# Reshaping a nanobody against a phosphopantetheinyl transferase

The binder covers a patchwork of helices, strands and loops on phosphopantetheinyl transferase (holo-ACP synthase) from Winogradskyella, where aromatic and aliphatic side chains lie among charged ones. All structures here are predicted, and every verdict on binding is computed from them rather than measured.

Target sequence: MVGNDIVDIAKAKKDSNWQRPRFLDKLFTGKEQEFIKNSEDKTITVWQLWSMKEAAYKLYVQKHPSRFYAPKQFECVAHASIWKVNYKEFSCYLSIKKTTDYIVSEARLIPHKMTSELVVFKDENLKSQSQVLRDKLSERISKIESISTNSIEFQKSEFDIPIMKFDSKRMNVSLTHHGRFGAFAF

Starting nanobody: QVQLVESGGGLVQAGGSLKVSCAASGRTVRELGTAWFRQAPGKEREFVSGIAIDDFTKYADSVKGRFTISRDNTKNTVSLQMDSLKPEDTAVYYCAARLGWDLLKFGEDEFKYWGQGTQVTVSS

A model of the two together, with the target as the first chain:
């Protein structure tokens, strides 16, 4: 089980005004807002915390099939250089990769190193980005499992949760894209 | 199992106004990210406006300041108020919906559920 989220930094800066009234209060706890205020780059920190909440939610709904909106309740917590997200009795670990161009957050139930594979798109307006990600993920699974891509089936559950099926196996996967960048994990 | 039905399209003079609406069924619009896309004859479908679950709104540059997207949770609808209409706004307008949280991503492939579209024609 895995959740991930990617943010194109340049696109987020162009497309969002996170400083608008009530934005932080709607989405972030008092502790998270204090962390943002004390950070060197507030904009990067806002989108890092947001991507962590998205990744954690995607992991959560794989474990507990549902769809709901509660980003403030998915609280990001840093302790001894380890990032976690907590939601009620649920907790998960975050691996985060930041570059000058993008932020990737990956959530798993245990401490881990980043396993999300980056995809760079020619054009941020490419309408088939989701299909490109699915095809690359299928190719990757085909190679690891030593099976034909034709024997791999991509499905979404009734809650729109992605699953790869092959042989008698069901594999939870996570795919994300924003602007020029995408990522997948399994 | 989300179904979307657009309404309110029609013929209008340049400079006029029109409101299109999208009625959702199967889920409440407060659980959906919703967007309007449009397609003019011979052109690719393009993003017009979107509203995220938390009421964050985004507009294409070509419509910003003229169009207003809104959500009505009581009627289970999302609407697009279109003011100062131009002939280049002539298109089929599609309502689209998704179940995810995303605030930033309104790409066409983010949306699973689509309406059949409503025609908007702006005459000179």
């Amino acid at each position: 089980m895995v959740g991930n989220d990617i943010v194109d930094i340049a696109k987020a800066k162009k497309d969002s005004n996170w400083q608008r009234p009530r934005f932080l209060d709607k989405l972030f706890t008092g502790k998270e807002q204090e962390f943002i205020k004390n950070s060197e780059d507030k904009t990067i920190t806002v989108w890092q915390l947001w991507s962590m909440k998205e990744a954690a939610y995607k992991l959560y709904v794989q474990k507990h099939p549902s769809r709901f909106y509660a980003p403030k309740q998915f609280e990001c917590v840093a302790h001894a250089s380890i990032w976690k997200v907590n939601y009620k009795e649920f907790s998960c670990y975050l691996s985060i990769k930041k570059t000058t161009d993008y932020i990737v957050s990956e959530a798993r139930l245990i401490p881990h190193k980043m396993t999300s594979e980056l995809v760079v798109f020619k054009d941020e307006n490419l309408k088939s980005q989701s299909q490109v990600l699915r095809d690359k993920l299928s190719e990757r699974i085909s190679k690891i499992e030593s099976i034909s891509t034709n024997s791999i089936e991509f499905q979404k559950s009734e809650f729109d949760i992605p699953i790869m099926k092959f042989d008698s196996k069901r594999m939870n996967v996570s795919l994300t894209h924003h602007g020029r960048f995408g990522a997948f994990a399994f | 199992q989300v179904q979307l039905v657009e309404s309110g399209g029609g013929l209008v003079q340049a400079g006029g106004s029109l409101k299109v609406s999208c009625a959702a069924s199967g889920r409440t619009v407060r659980e959906l990210g919703t967007a309007w896309f449009r397609q003019a004859p011979g052109k690719e479908r393009e993003f017009v406006s979107g509203i995220a679950i938390d009421d964050f709104t985004k507009y294409a540059d070509s419509v910003k300041g003229r169009f207003t997207i809104s959500r009505d949770n009581t009627k289970n609808t999302v609407s697009l108020q279109m003011d100062s209409l131009k002939p280049e706004d002539t298109a089929v307008y599609y309502c689209a919906a998704r179940l995810g949280w995303d605030l930033l991503k309104f790409g066409e492939d983010e949306f699973k559920y689509w309406g059949q579209g409503t025609q908007v024609t702006v005459s000179s």

Numbering is sequential along each chain, not by an antibody scheme. Every replacement is made in the binder, and each trial is compared with the parent, the best design so far.

## R27->Y and L104->Q

Binder R27 grazes target R67, while L104 in CDR3 nestles against target V7, A12, W47 and H178. Do R27->Y and L104->Q weaken or strengthen binding?

Predicted binding weakens sharply. Y27 stays peripheral, and Q104 keeps only target W47. A polar amide probably suits this greasy pocket poorly.

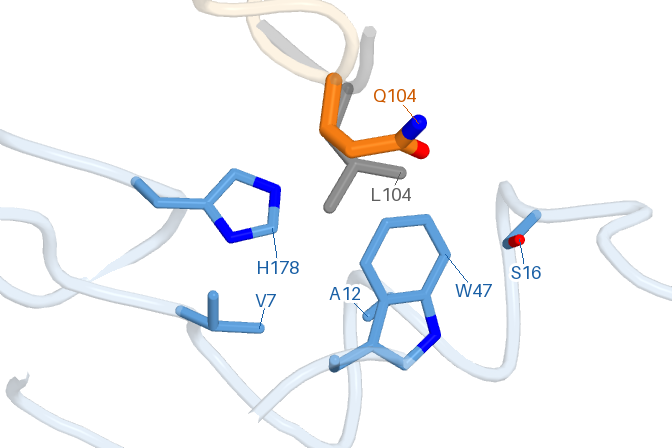
L104->Q beside target V7, A12, W47 and H178, with the old side chain gray, the new one orange and target residues blue. In every panel, a dashed line is a polar contact in that particular model; the text goes by what most predictions agree on, which may be fewer bonds.

## I53->M and E110->Y

Binder I53 in CDR2 rests on target Y69, and E110 in CDR3 skims target H177. Do I53->M and E110->Y improve on the parent?

Yes, the prediction improves, and both are carried forward. M53 keeps the same partner, while Y110 lies against target H177 and hydrogen-bonds to it. That added grip plausibly helps, though neither replacement is tested alone.

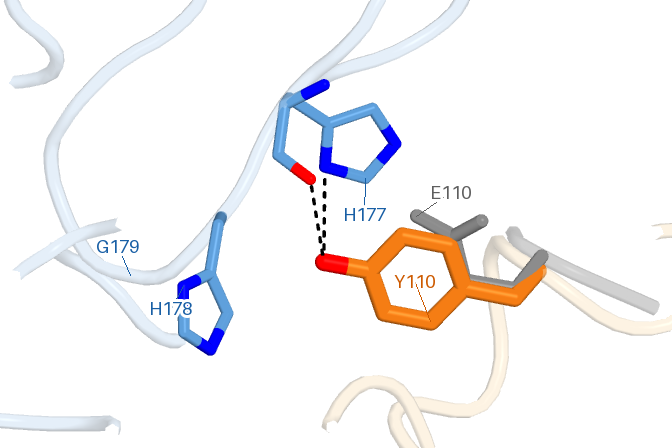
E110->Y beside target H177 and H178.

## F56->R and D109->T

Binder F56 in CDR2 leans on target R20, and D109 hydrogen-bonds to target S130 and H177. Do F56->R and D109->T gain or lose affinity?

Predicted affinity falls steeply, and no reliable bound arrangement emerges. Arginine may be repelled by target R20, and threonine may not reproduce aspartate's hydrogen bonds.

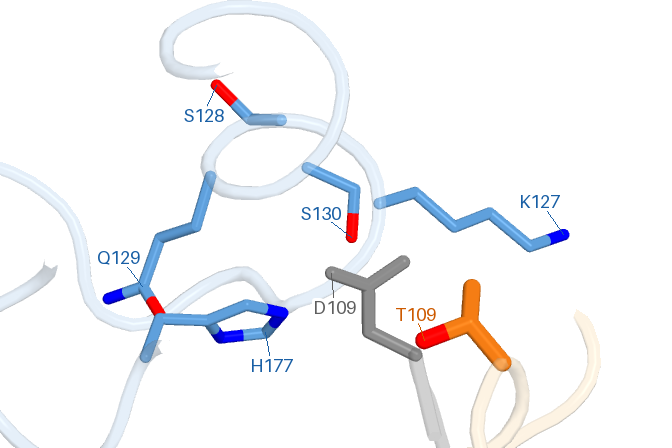
D109->T beside target S130 and H177.

## W101->H and Y110->D

Binder W101 fills a pocket that includes target W50, K53, Y57, Y69, P71 and F74, while Y110 holds target H177. Which way does binding move with W101->H and Y110->D?

Far downward, in the model. H101 hydrogen-bonds to target E54 but loses W50 and K53, and D110 hardly reaches H177. Both smaller side chains probably give up valuable packing.

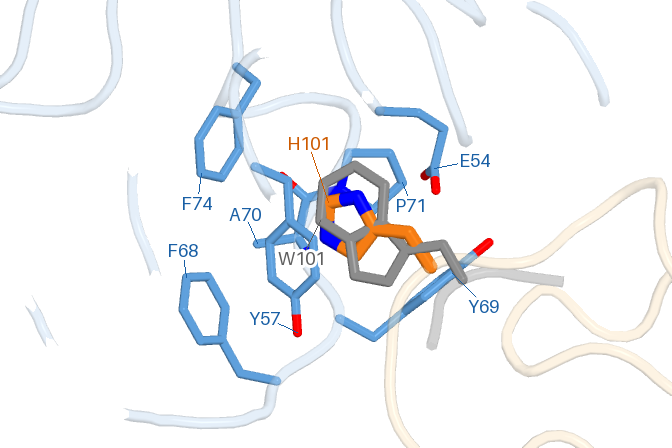
W101->H among target E54, Y57, Y69, P71 and F74.

## F56->Y, K58->R and K112->R

Binder F56 touches target R20, while K58 and K112 form salt bridges with target D15 and D160. Do F56->Y, K58->R and K112->R weaken or strengthen binding?

Predicted binding strengthens, and all three enter the parent. Y56 stays on target R20, R58 trades its salt bridge for a bond to D15's backbone, and R112 keeps D160 while bonding to S157's backbone. Binder L99 also gains target F159 and D160. Arginine's extra hydrogen-bond donors may contribute.

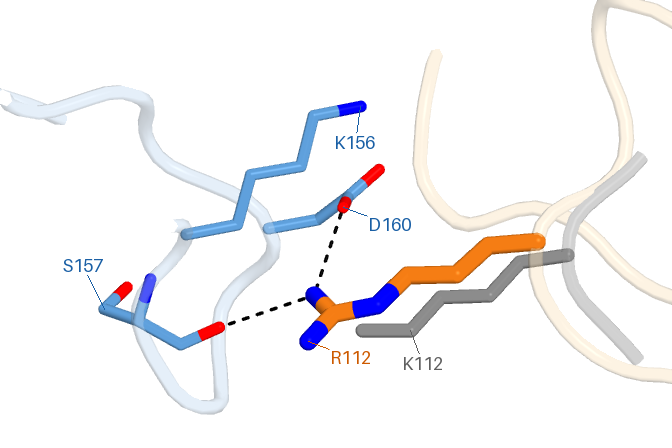
K112->R beside target S157 and D160.

## Y56->R and L103->H

Binder Y56 meets target R20, and L103 sits among target F23, L27, W47 and W50. Are Y56->R and L103->H an improvement?

No, they are a large predicted step backward, leaving no trustworthy complex. Histidine probably fits this hydrophobic cluster badly, and arginine at binder position 56 is again suspect.

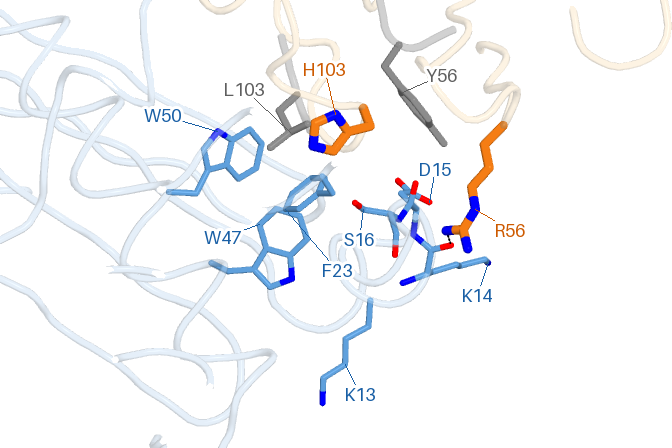
L103->H and Y56->R with target D15, S16, F23, W47 and W50.

## R27->T and L99->P

Binder R27 in CDR1 touches target F159, and L99 spans target R67, F159 and D160. Is affinity gained or lost with R27->T and L99->P?

Neither; predicted affinity is about the same, so the parent stays. T27 only brushes target R67, and P99 retains just D160. Binder E31 and L32 now meet target R67, and binder Y113 bonds to target D160, perhaps compensating.

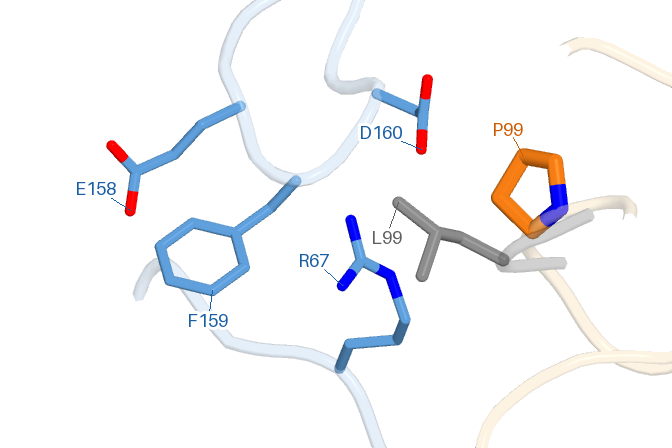
L99->P near target R67, F159 and D160.

## Y56->V and F106->L

Binder Y56 lies against target R20, while F106 has no lasting target contact. Where do Y56->V and F106->L take binding?

Steeply downward, by prediction. V56 still touches target R20 and L106 remains uninvolved, so their own contacts explain little. Binder R45, L99 and L103 each lose a contact, hinting that the lost rings support neighbouring structure.

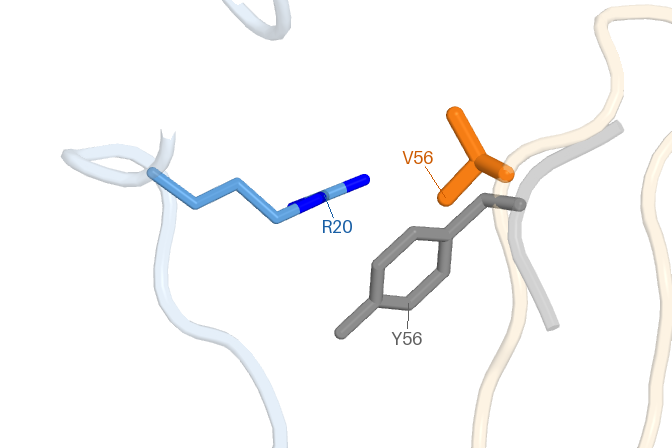
Y56->V beside target R20.

## L99->M and R112->D

Binder L99 touches target R67, F159 and D160, and R112 engages target S157 and D160. Do L99->M and R112->D weaken or strengthen binding?

Modelled binding weakens. M99 keeps leucine's partners. D112 pairs with target K156 but puts a negative charge beside D160, which is the likelier cost.

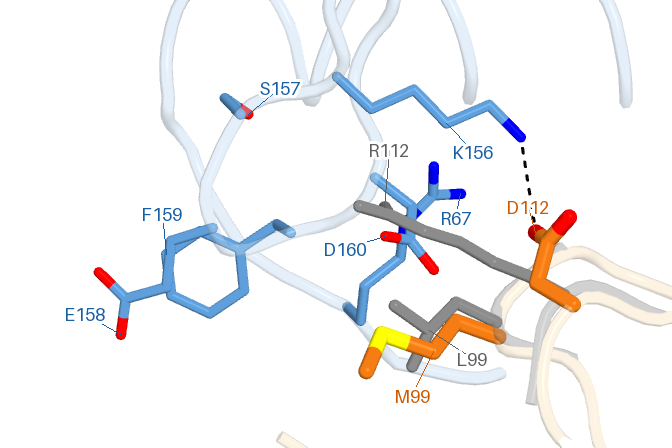
L99->M and R112->D with target R67, K156, F159 and D160.

## F106->L and D109->E

Binder F106 makes no consistent target contact, whereas D109 links target S130 and H177. Do F106->L and D109->E improve on the parent?

No, the prediction is much worse. E109 keeps target H177 but loses S130, perhaps because it is too long. L106 again has no steady partner, and binder R45 again loses target K127, so F106 may help shape CDR3.

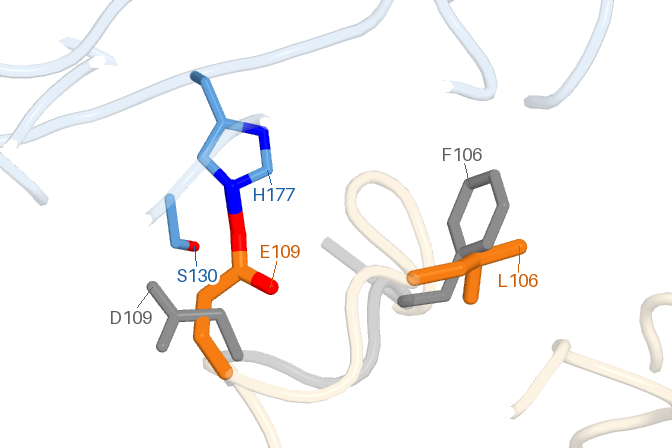
D109->E and F106->L with target S130 and H177, the old binder laid onto the new pose.

## L104->I and D109->T

Binder L104 contacts target V7, A12, W47 and H178, and D109 bonds to target S130 and H177. Do L104->I and D109->T gain or lose affinity?

They lose predicted affinity. I104 misses target A12, while T109 keeps H177 and touches K127 but releases S130. Side-chain shape may matter at both sites.

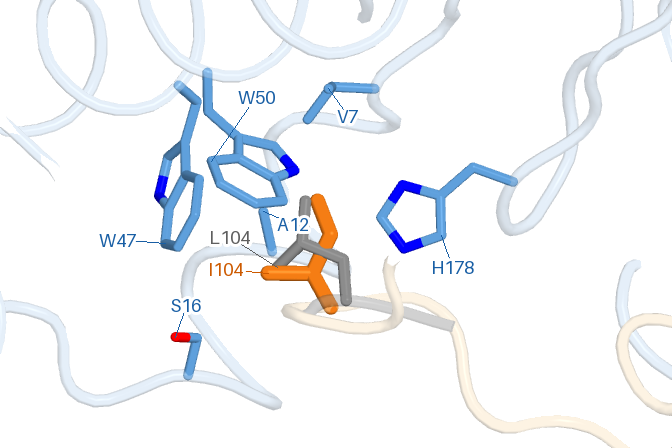
L104->I among target V7, A12, W47 and H178.

## D54->A, W101->Y and Y113->R

Binder D54 bonds to target K26 and Y69, W101 occupies the aromatic pocket, and Y113 grazes target E158. Which way do D54->A, W101->Y and Y113->R move binding?

Downward, as computed. A54 rests on target K26, R113 skims D160, and Y101 only brushes E54 and Y69. The vacated pocket is the likeliest cause.

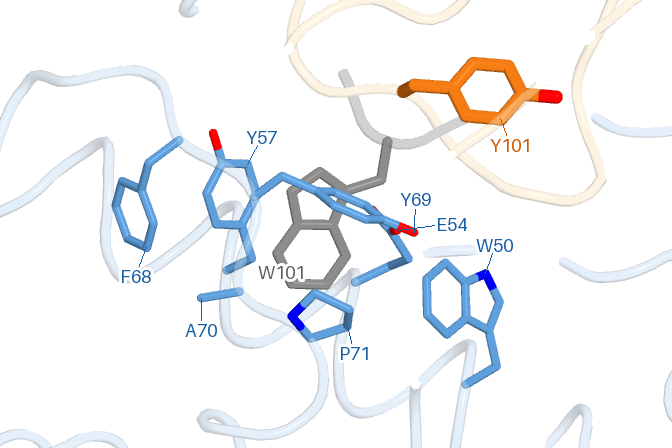
W101->Y near target W50, E54, Y57 and Y69.

## D54->Y and Y56->F

Binder D54 hydrogen-bonds to target K26 and Y69, while Y56 touches only target R20. Do D54->Y and Y56->F weaken or strengthen binding?

Predicted binding strengthens, and this becomes the parent. Y54 covers target K26, L27 and P71, and F56 spreads across R20, F23, K26 and L27. Binder M53 gains target W50 and P71, and binder G33 bonds to target Y69. Broader hydrophobic packing probably outweighs the lost polar bonds.

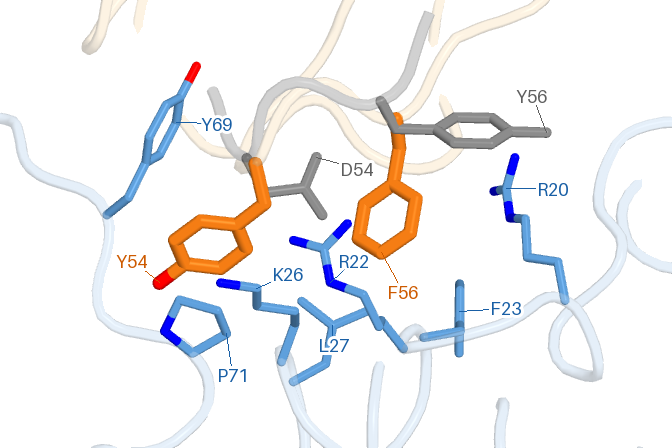
D54->Y and Y56->F against target R20, F23, K26, L27 and P71.

## Y54->N, R58->K and Y110->E

Binder Y54 covers target K26, L27 and P71, R58 now forms a salt bridge with target D15, and Y110 holds target H177. Are Y54->N, R58->K and Y110->E an improvement?

No, they are a major predicted setback. N54 retains only target L27, K58 keeps D15 but approaches the like-charged K11, and E110 bonds to H177 without packing. Losing both rings is probably costly.

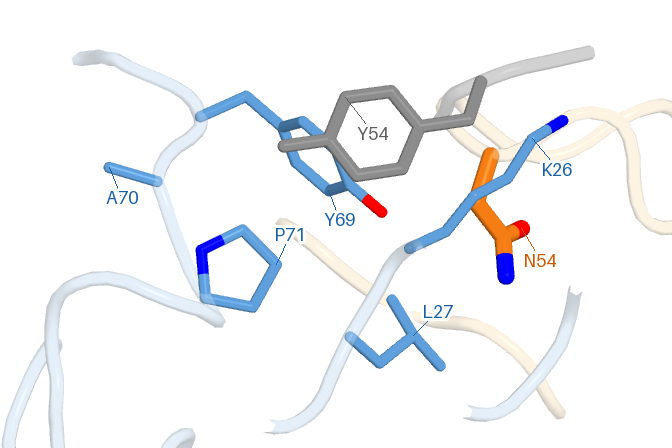
Y54->N near target K26, L27 and P71.

## R27->L, L32->D and Y110->Q

Binder R27 and L32 skim target R67 and Y69 respectively, and Y110 engages target H177. Is affinity gained or lost with R27->L, L32->D and Y110->Q?

Predicted affinity is lost. L27 finds no steady partner, D32 bonds to target R67 and Y69, and Q110 preserves tyrosine's contacts. These hardly explain the decline, though binder G33, M53 and Y54 lose contacts, suggesting the loops shift.

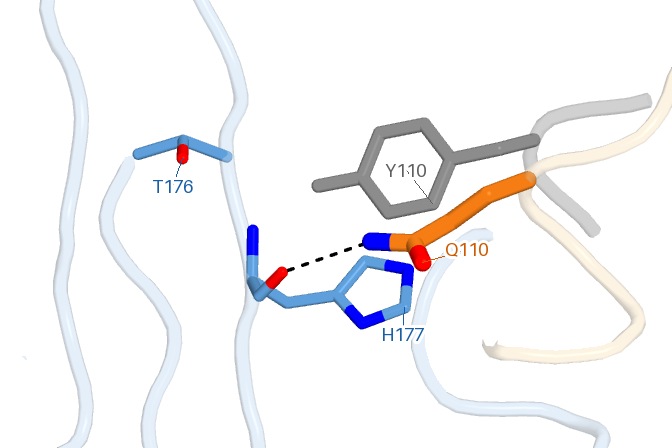
Y110->Q beside target T176 and H177.

## W101->I and K105->Y

Binder W101 fills its pocket and bonds to target F68's backbone, while K105 pairs with target D5 and bonds to I6's backbone. Where do W101->I and K105->Y take binding?

Far downward in the prediction, with no dependable placement of the binder. Isoleucine probably underfills the pocket, and tyrosine cannot supply lysine's charge.

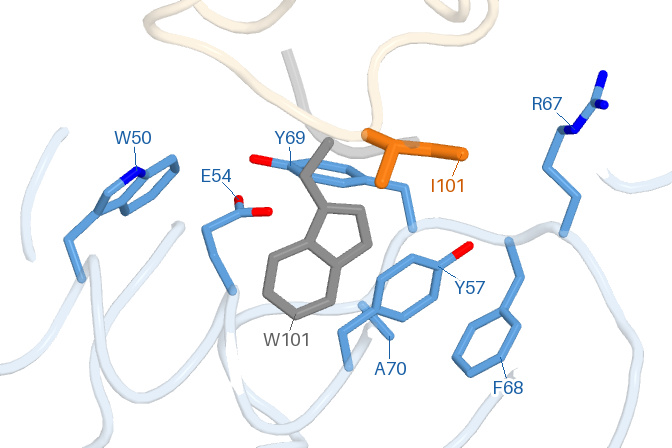
W101->I with target W50, Y57, F68 and Y69.

## W101->E and D102->K

Binder W101 sits within the aromatic pocket, and D102 hydrogen-bonds to target Y69. Do W101->E and D102->K weaken or strengthen binding?

Predicted binding weakens greatly. K102 forms a salt bridge with target E54, but E101 touches only Y69. The new ion pair apparently cannot repay the lost tryptophan packing.

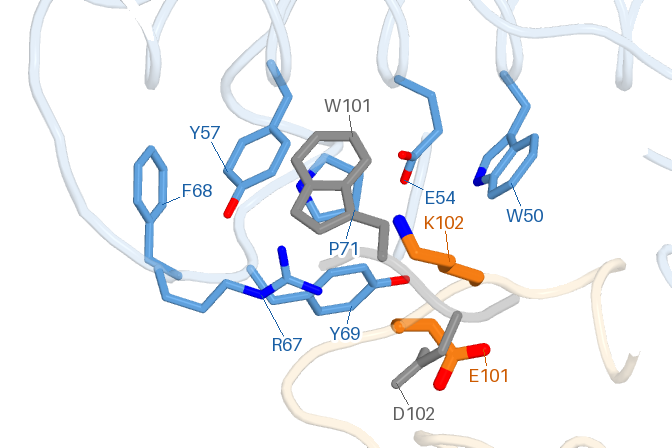
W101->E and D102->K near target W50, E54, Y57 and Y69.

## The resulting design

The best design comes from the D54->Y and Y56->F trial. It carries I53->M, D54->Y, K58->R, E110->Y and K112->R, with position 56 back to phenylalanine. Its interface is confidently modelled, and its predicted binding is far better than the start's.

Final sequence: QVQLVESGGGLVQAGGSLKVSCAASGRTVRELGTAWFRQAPGKEREFVSGIAMYDFTRYADSVKGRFTISRDNTKNTVSLQMDSLKPEDTAVYYCAARLGWDLLKFGEDYFRYWGQGTQVTVSS

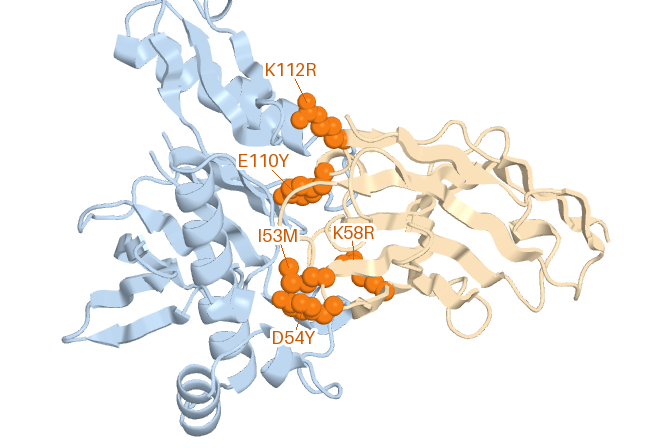
The whole final complex, with the target pale blue, the binder pale orange and side chains that differ from the start as orange spheres.

## What does this target want from a binder?

Every trial combines replacements, so individual preferences are inferences. The predictions favor a hydrophobic CDR3 core: tryptophan at binder position 101 in the pocket around target W50, Y57 and Y69, and leucines at 103 and 104 against target W47 and its neighbours. They also favor aromatic rings at binder 54 and 56 over target K26 and L27, with methionine at 53 alongside.

Around that core, the favored binder residues are K105 facing target D5, D109 linking target S130 and H177, Y110 against target H177, and arginines at 58 and 112 facing target D15 and D160. Binder positions 27 and 99 look more tolerant.

The predictions discourage shrinking binder W101, placing polar residues at 103 or 104, putting arginine at 56 or an acid at 112, and trimming F106 merely because it lacks target contacts. A new salt bridge does not appear to make up for lost packing.